Designing a minibinder for a Pasteurellaceae transcriptional repressor

Target, a transcriptional repressor from Pasteurellaceae: MRQAKTDLAEQIFSATDRLMAREGLNQLSMHKLAKEANVAAGTIYLYFKNKDELLEQFAHRVFSMFMATLEKDFDETKPFFEQYRQMWKNIWYFLQENPTILSNLKQYESLPNFKDICKNIKNCRWDLFCHQAQKAGLLAELSEDILV

Starting binder: SKEESLEEMRKILEDRGLPEDVIEEVMEAAKDFVEYLEENNDKSKRATAAAKFQDFITSITVEALGEGSPENNIEFFNKIGFIIIKLLLQ

The predicted pose of the binder on its target:
């Protein structure tokens, strides 16, 4: 049995990506999102209090998708260059399979909490890789911002 | 702009100290990549082209740098990857 509650939230987030790609972030409304997600307008409010809360949770969902992508088939025991290549291979594969997300990349940085999410990422795969490479003397001492 | 991103790429190559003939080869491939993007709207094909372009830069610059271990240039390669994303988004 699928958990309909979790599936429905992802249905709404996928609709958010589609509408953002077509009309832009600033044109989104709860009514348009419910219509795009093929859910009753009242149903969307059971999940999200308002548009700001929806976009905040959507930003977390987008970030989680990128972090999970970086973890795919990752092997910490490989030389750092091989780890680098695996991470980029995963990014390109993800974008190839998710063209709507590719279309939205520029807009994600405009989400209300996206910069805060990026700043509070500790121990993500990217941060751990950069830390280990710096420790091994392979990177300069630079604070690394995530892509965006 | 596409022009700004291409200039950024050239500067990163120059700052790394690559031979001028290697830089010109990469920049010619970058212009071909940009032309491909302008002619093709399929997002999946565009992402595939980006991946292939990154592989080309990696191969030619690893050979030209001659340091024996490409790990010494991970920062450089990451900068290139982000520029390719910028080009893809324009």
């Amino acid at each position: 049995m699928r958990q309909a509650k979790t599936d429905l939230a992802e249905q709404i987030f996928s609709a958010t990506d589609r509408l953002m790609a077509r009309e832009g972030l600033n044109q989104l409304s709860m009514h348009k999102l419910a219509k795009e997600a093929n859910v009753a307008a009242g149903t969307i409010y059971l999940y999200f209090k308002n548009k700001d809360e929806l976009l905040e949770q959507f930003a977390h969902r987008v970030f989680s998708m990128f972090m999970a992508t970086l973890e795919k088939d990752f092997d910490e025991t490989k030389p750092f260059f091989e780890q680098y290549r695996q991470m980029w291979k995963n990014i390109w594969y993800f974008l190839q399979e998710n063209p709507t997300i590719l279309s939205n990349l520029k807009q994600y940085e405009s989400l209300p909490n996206f910069k805060d999410i990026c700043k509070n990422i500790k121990n993500c795969r990217w941060d751990l890789f950069c830390h280990q490479a710096q420790k091994a003397g392979l990177l300069a001492e630079l604070s690394e911002d995530i892509l965006v | 702009s596409k022009e700004e991103s291409l200039e950024e790429m050239r500067k990163i190559l120059e700052d790394r100290g690559l031979p001028e003939d290697v830089i010109e080869e990469v920049m010619e491939a970058a212009k071909d990549f940009v032309e491909y993007l302008e002619e093709n709207n399929d997002k999946s094909k565009r992402a595939t082209a980006a991946a292939k372009f990154q592989d080309f830069i990696t191969s030619i610059t690893v050979e030209a740098l001659g340091e024996g271990s490409p790990e010494n240039n991970i920062e450089f390669f990451n900068k290139i990857g982000f520029i390719i994303i910028k080009l893809l988004l324009q």

All structures and binding effects described here come from computation rather than measurement.

1. Q: What do E75Y and G81A do in the binder's fourth helix? A: They are predicted to diminish binding sharply. In the parent, here the starting binder, Glu75 grazes target Leu139 and Ala140, and Gly81 grazes target Trp88. Both side chains grow, but the mutant has no reliable placement, so neither can be singled out.

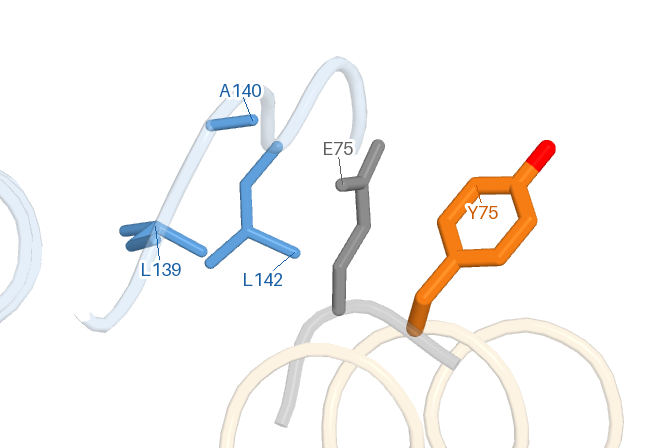
E75Y near target Leu139, Ala140 and Leu142, with the old side chain gray, the new one orange and target residues blue. Dashes in these pictures mark polar contacts in a single prediction; a bond that most other predictions lack is treated as absent in the text.

2. Q: How does the binder fare with I85F and L89M? A: It comes out far behind in the prediction. The parent's Ile85 rests against target Trp88 and Trp92, and its Leu89 against target Leu105. The mutant's position is uncertain, but greasy contacts also depend on shape, which both mutations alter.

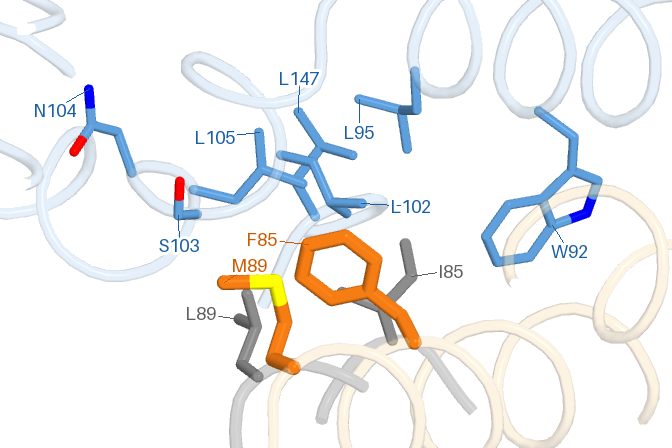
I85F and L89M beside target Trp92, Leu102 and Leu105.

3. Q: What about P70M, N72I and I85Y together? A: This mutant is predicted to diminish binding greatly. Binder Pro70 and Asn72 have no lasting target contact to lose, which casts suspicion on the ring replacing Ile85 by the target's tryptophans. Without a trustworthy model of the complex, that remains a guess.

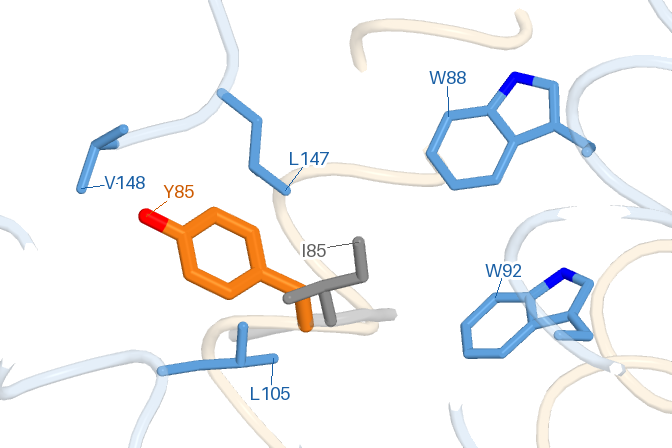
I85Y, laid onto the parent's pose, near target Trp88 and Trp92.

4. Q: What follows from A51F in helix 3, with E75L and L89K in helix 4? A: The prediction puts this mutant behind, and leaves its placement unclear. Binder Ala51 lies against target Trp92, where phenylalanine may lack room, while L89K puts a charge where leucine met target Leu105.

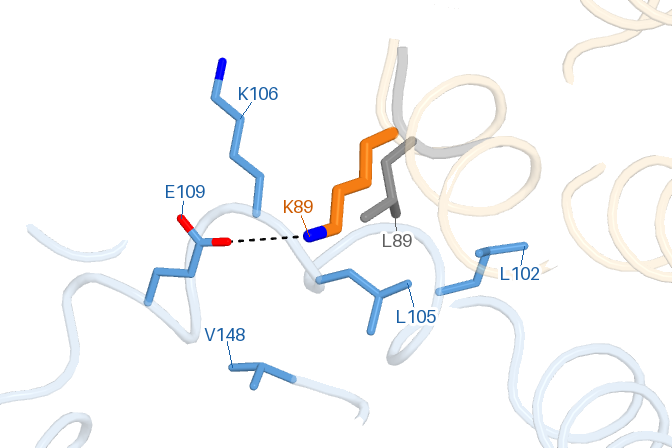
L89K near target Leu102, Leu105 and Lys106.

5. Q: How do N72F and F82Y affect the binder? A: They are predicted to diminish binding. Binder Asn72 makes no regular contact, while Phe82 leans on target Trp88. Tyrosine's added hydroxyl could be costly to bury, though the modelled complex is too uncertain to tell.

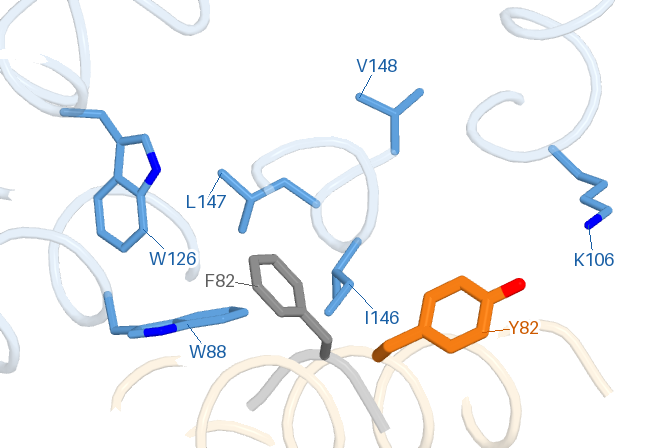
F82Y near target Trp88, Trp126 and Ile146.

6. Q: Where do E75W and I85V leave the design? A: Far behind in the prediction, with no dependable binding arrangement. Valine is one carbon shorter than the binder's Ile85 and may fill less space against target Trp88 and Trp92. Replacing Glu75 with bulky tryptophan could also matter.

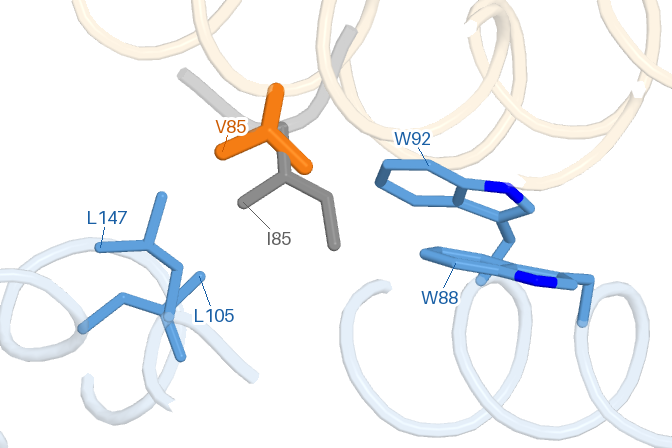
I85V beside target Trp88 and Trp92.

7. Q: What happens with S44H and A47K in helix 3, plus L88I? A: Binding is predicted to diminish steeply. Binder Ser44 hydrogen-bonds to the backbone of target Gln96, Ala47 nestles against target Leu95 and Gln96, and Leu88 meets target Trp92 and Leu102. The larger helix 3 residues may crowd this patch, but the mutant cannot be placed with confidence.

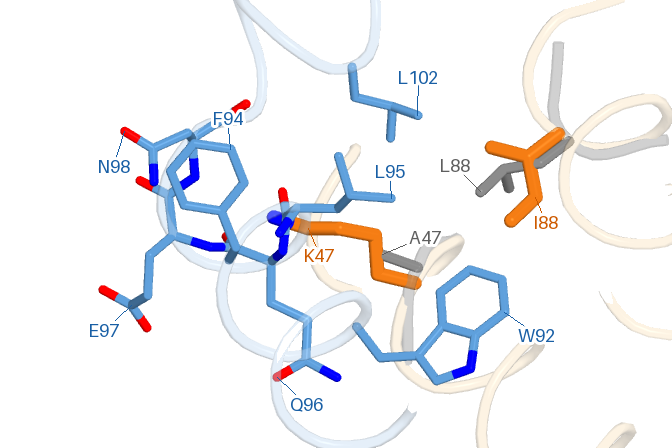
A47K and L88I, laid onto the parent's pose, near target Trp92, Leu95, Gln96 and Leu102.

8. Q: And T58S with I74L and E75H? A: The trio comes out far behind in the prediction, without a credible pose. Binder Thr58 and Glu75 only skim the target, whereas Ile74 sits against target Phe80 and Leu139. Leucine's different branching may fit poorly, though every mutant replacing Glu75 so far has also trailed.

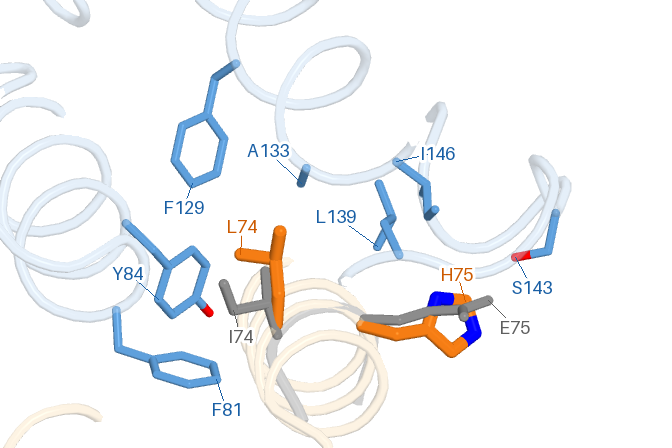
I74L and E75H near target Phe81, Tyr84 and Leu139.

9. Q: What do K43Q, E71D and G81H do together? A: They are predicted to boost binding greatly, and this mutant becomes the parent. Binder Gln43 keeps lysine's contacts with target Pro99 and Leu102 and adds a hydrogen bond to target Ser103. Like glutamate, binder Asp71 touches target Leu138, but it also meets target Phe80 and hydrogen-bonds to the backbone of Phe80 and Phe81. Where glycine had no side chain, binder His81 hydrogen-bonds to target Tyr84 and lies against that ring, Trp88 and Trp92. These gains seem to outweigh binder Gln54 losing hold of target Trp92, though the credit cannot be divided.

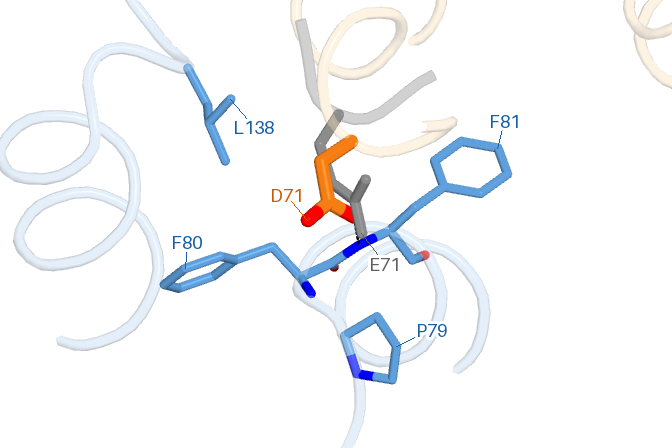
E71D beside target Pro79, Phe80, Phe81 and Leu138.

10. Q: How do D71Q and L88M compare with this parent? A: They come out behind in the prediction. Binder Met88 retains leucine's contacts with target Trp92 and Leu102, but Gln71 loses aspartate's backbone hydrogen bonds and merely brushes target Leu138, Leu139 and Ala140. Binder Thr48 also slips off target Gln96. A short carboxylate probably suits that stretch of backbone better than a longer amide.

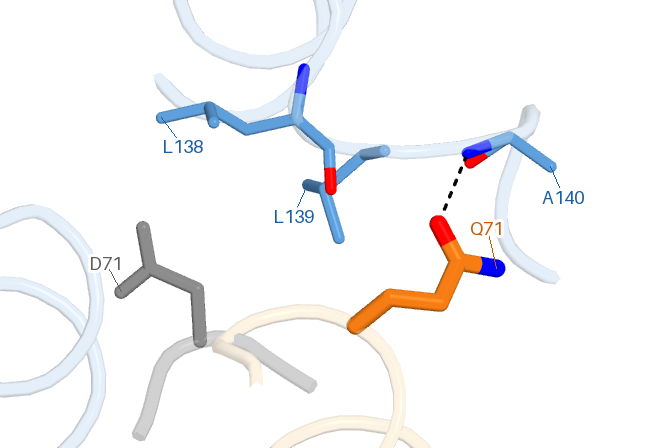
D71Q, with the parent laid onto the new pose, near target Leu138, Leu139 and Ala140.

11. Q: What is the effect of D71I, N78Y and L88Y? A: A large drop in predicted binding, with no convincing placement. Isoleucine cannot make the side-chain hydrogen bonds of binder Asp71. The tyrosines replace Asn78, which hydrogen-bonds to target Tyr84, and Leu88, which adjoins target Trp92 and Leu102. Lost bonds and added bulk may both contribute.

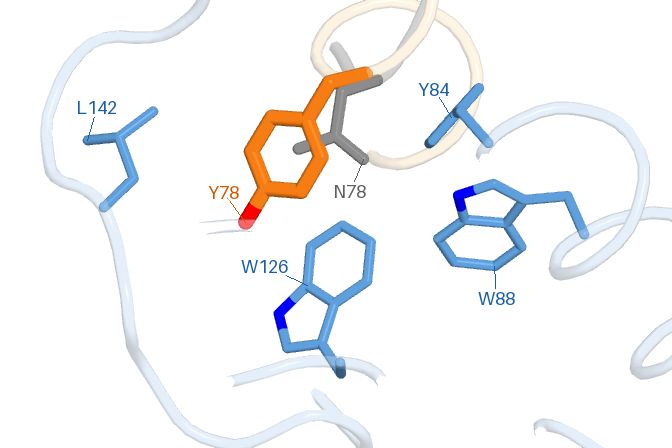
N78Y near target Tyr84, Trp88 and Leu142.

12. Q: How does a mutant carrying P70Q, F77Y and L89F fare? A: It is predicted to diminish binding. Binder positions 70 and 77 still touch target Phe81, and position 89 still touches target Leu105 and Lys106. The binder's backbone hydrogen bond from 89 to Lys106 disappears, but its Gln54 regains one to target Trp92, so the contacts offer no clear explanation.

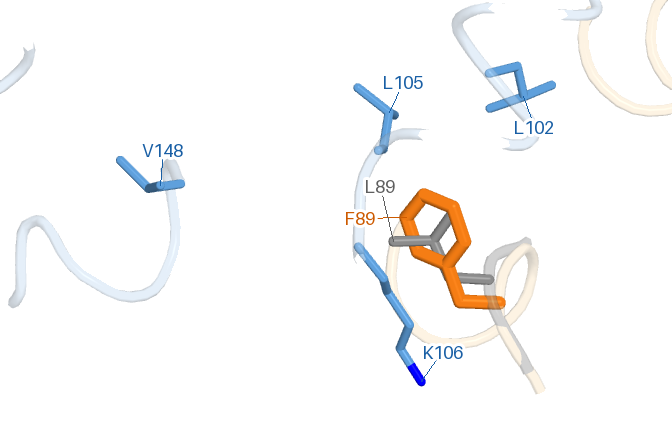
L89F beside target Leu102, Leu105 and Lys106.

13. Q: What comes of T58I in helix 3 and P70A in helix 4? A: The pair comes out ahead in the prediction and is carried into the parent. Binder Thr58 had no consistent contact, whereas Ile58 reaches target Phe81, which Ala70 touches just as proline did. Binder Gln54 recovers its packing and hydrogen bond with target Trp92, and binder Asp55 forms a salt bridge with target Arg85. Covering the aromatic ring with a nonpolar side chain plausibly helps, though neither mutation is tested alone.

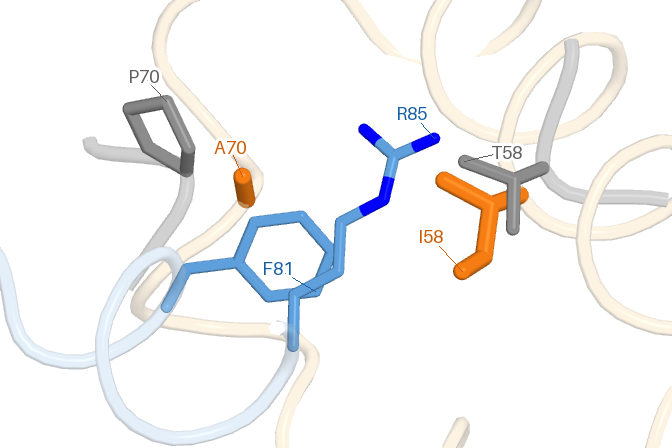
T58I and P70A with target Phe81 and Arg85.

14. Q: What do F82M and I85L change? A: Predicted binding stays about level, and the parent is kept. Binder position 82 holds target Trp88 but loses Ile146, while position 85 holds target Trp92 but loses Trp88. Binder Phe77 gains contact with target Tyr84, perhaps compensating. These nonpolar replacements appear tolerable together.

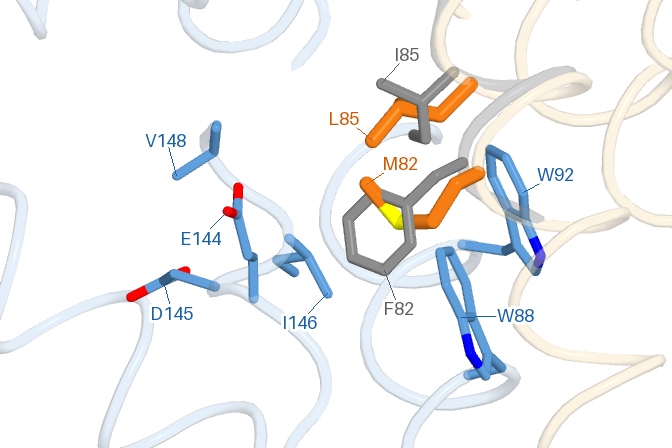
F82M and I85L near target Trp88, Trp92 and Ile146.

15. Q: What about A47L with I85Y? A: This mutant falls behind in the prediction. Binder Leu47 adds target Trp92 and Leu102 to alanine's contacts, Tyr85 still meets both tryptophans, and Leu89 regains its backbone bond to target Lys106. However, binder Gln43 leaves target Pro99, Thr48 leaves target Gln96, and Ser44 shifts its hydrogen bond from Gln96's backbone to its side chain. The extra bulk may be nudging helix 3 out of position.

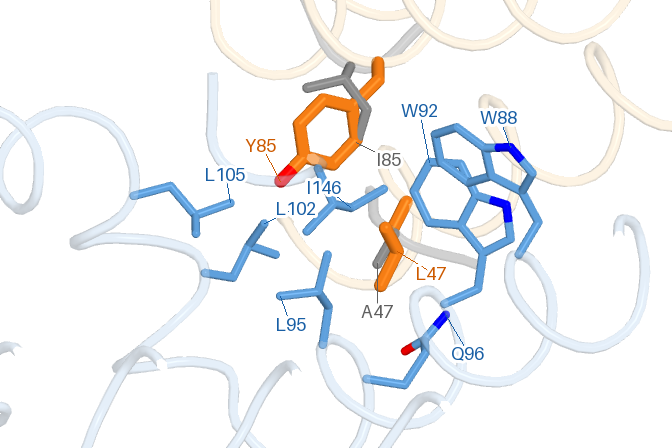
A47L and I85Y near target Trp88, Trp92, Leu95 and Gln96.

16. Q: How do A50G, D71P and I74A turn out? A: They are predicted to diminish binding severely, and the mutant's placement is unresolved. The mutations remove binder Ala50's methyl against target Trp92, Asp71's bond to the backbone of target Phe81, and most of Ile74, which contacts target Phe80, Phe81, Tyr84 and Leu139. Glycine and proline can also destabilize helices.

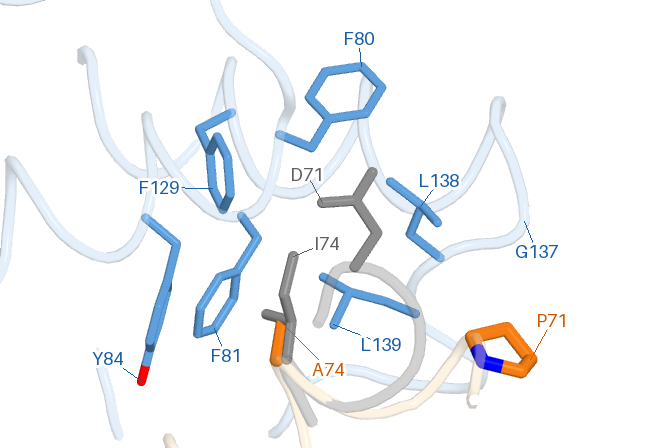
I74A and D71P near target Phe80, Phe81, Tyr84 and Leu139.

The best design overall is mutant 13, which carries K43Q, T58I, P70A, E71D and G81H. It comes out far ahead of the starting binder in the prediction, with a confidently modelled interface.

Its sequence: SKEESLEEMRKILEDRGLPEDVIEEVMEAAKDFVEYLEENNDQSKRATAAAKFQDFIISITVEALGEGSADNNIEFFNKIHFIIIKLLLQ

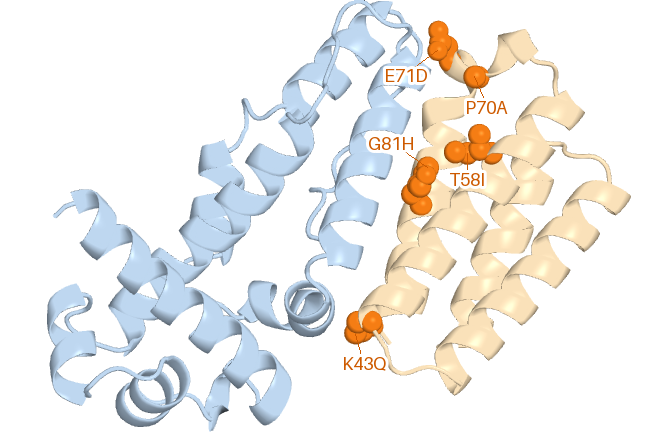
The whole final complex, with the target pale blue, the binder pale orange and side chains that differ from the start as orange spheres.

The predictions favor a closely fitted nonpolar cover for the target's aromatic residues. Binder Ile58, Ala70, Ile74 and Phe77 surround target Phe81. Binder Phe82 and Ile85 meet target Trp88, with methionine and leucine tolerated as a pair. Small alanines at binder 50 and 51 join Ile84, Ile85 and Leu88 against target Trp92, while binder Ala47 meets target Leu95 and binder Leu89 meets target Leu105.

They also favor polar partners: binder Asp71 for the backbone at target Phe81, Asn78 and His81 for target Tyr84, Gln43 for target Ser103, Ser44 for the backbone of target Gln96, Gln54 for target Trp92, and Asp55 for target Arg85.

They disfavor mutants with aromatic rings at binder 85, larger residues at 47, or replacements for Asp71, Ile74, Glu75, Leu88 or Leu89. Because every mutant combines mutations, these single-position preferences remain inferences.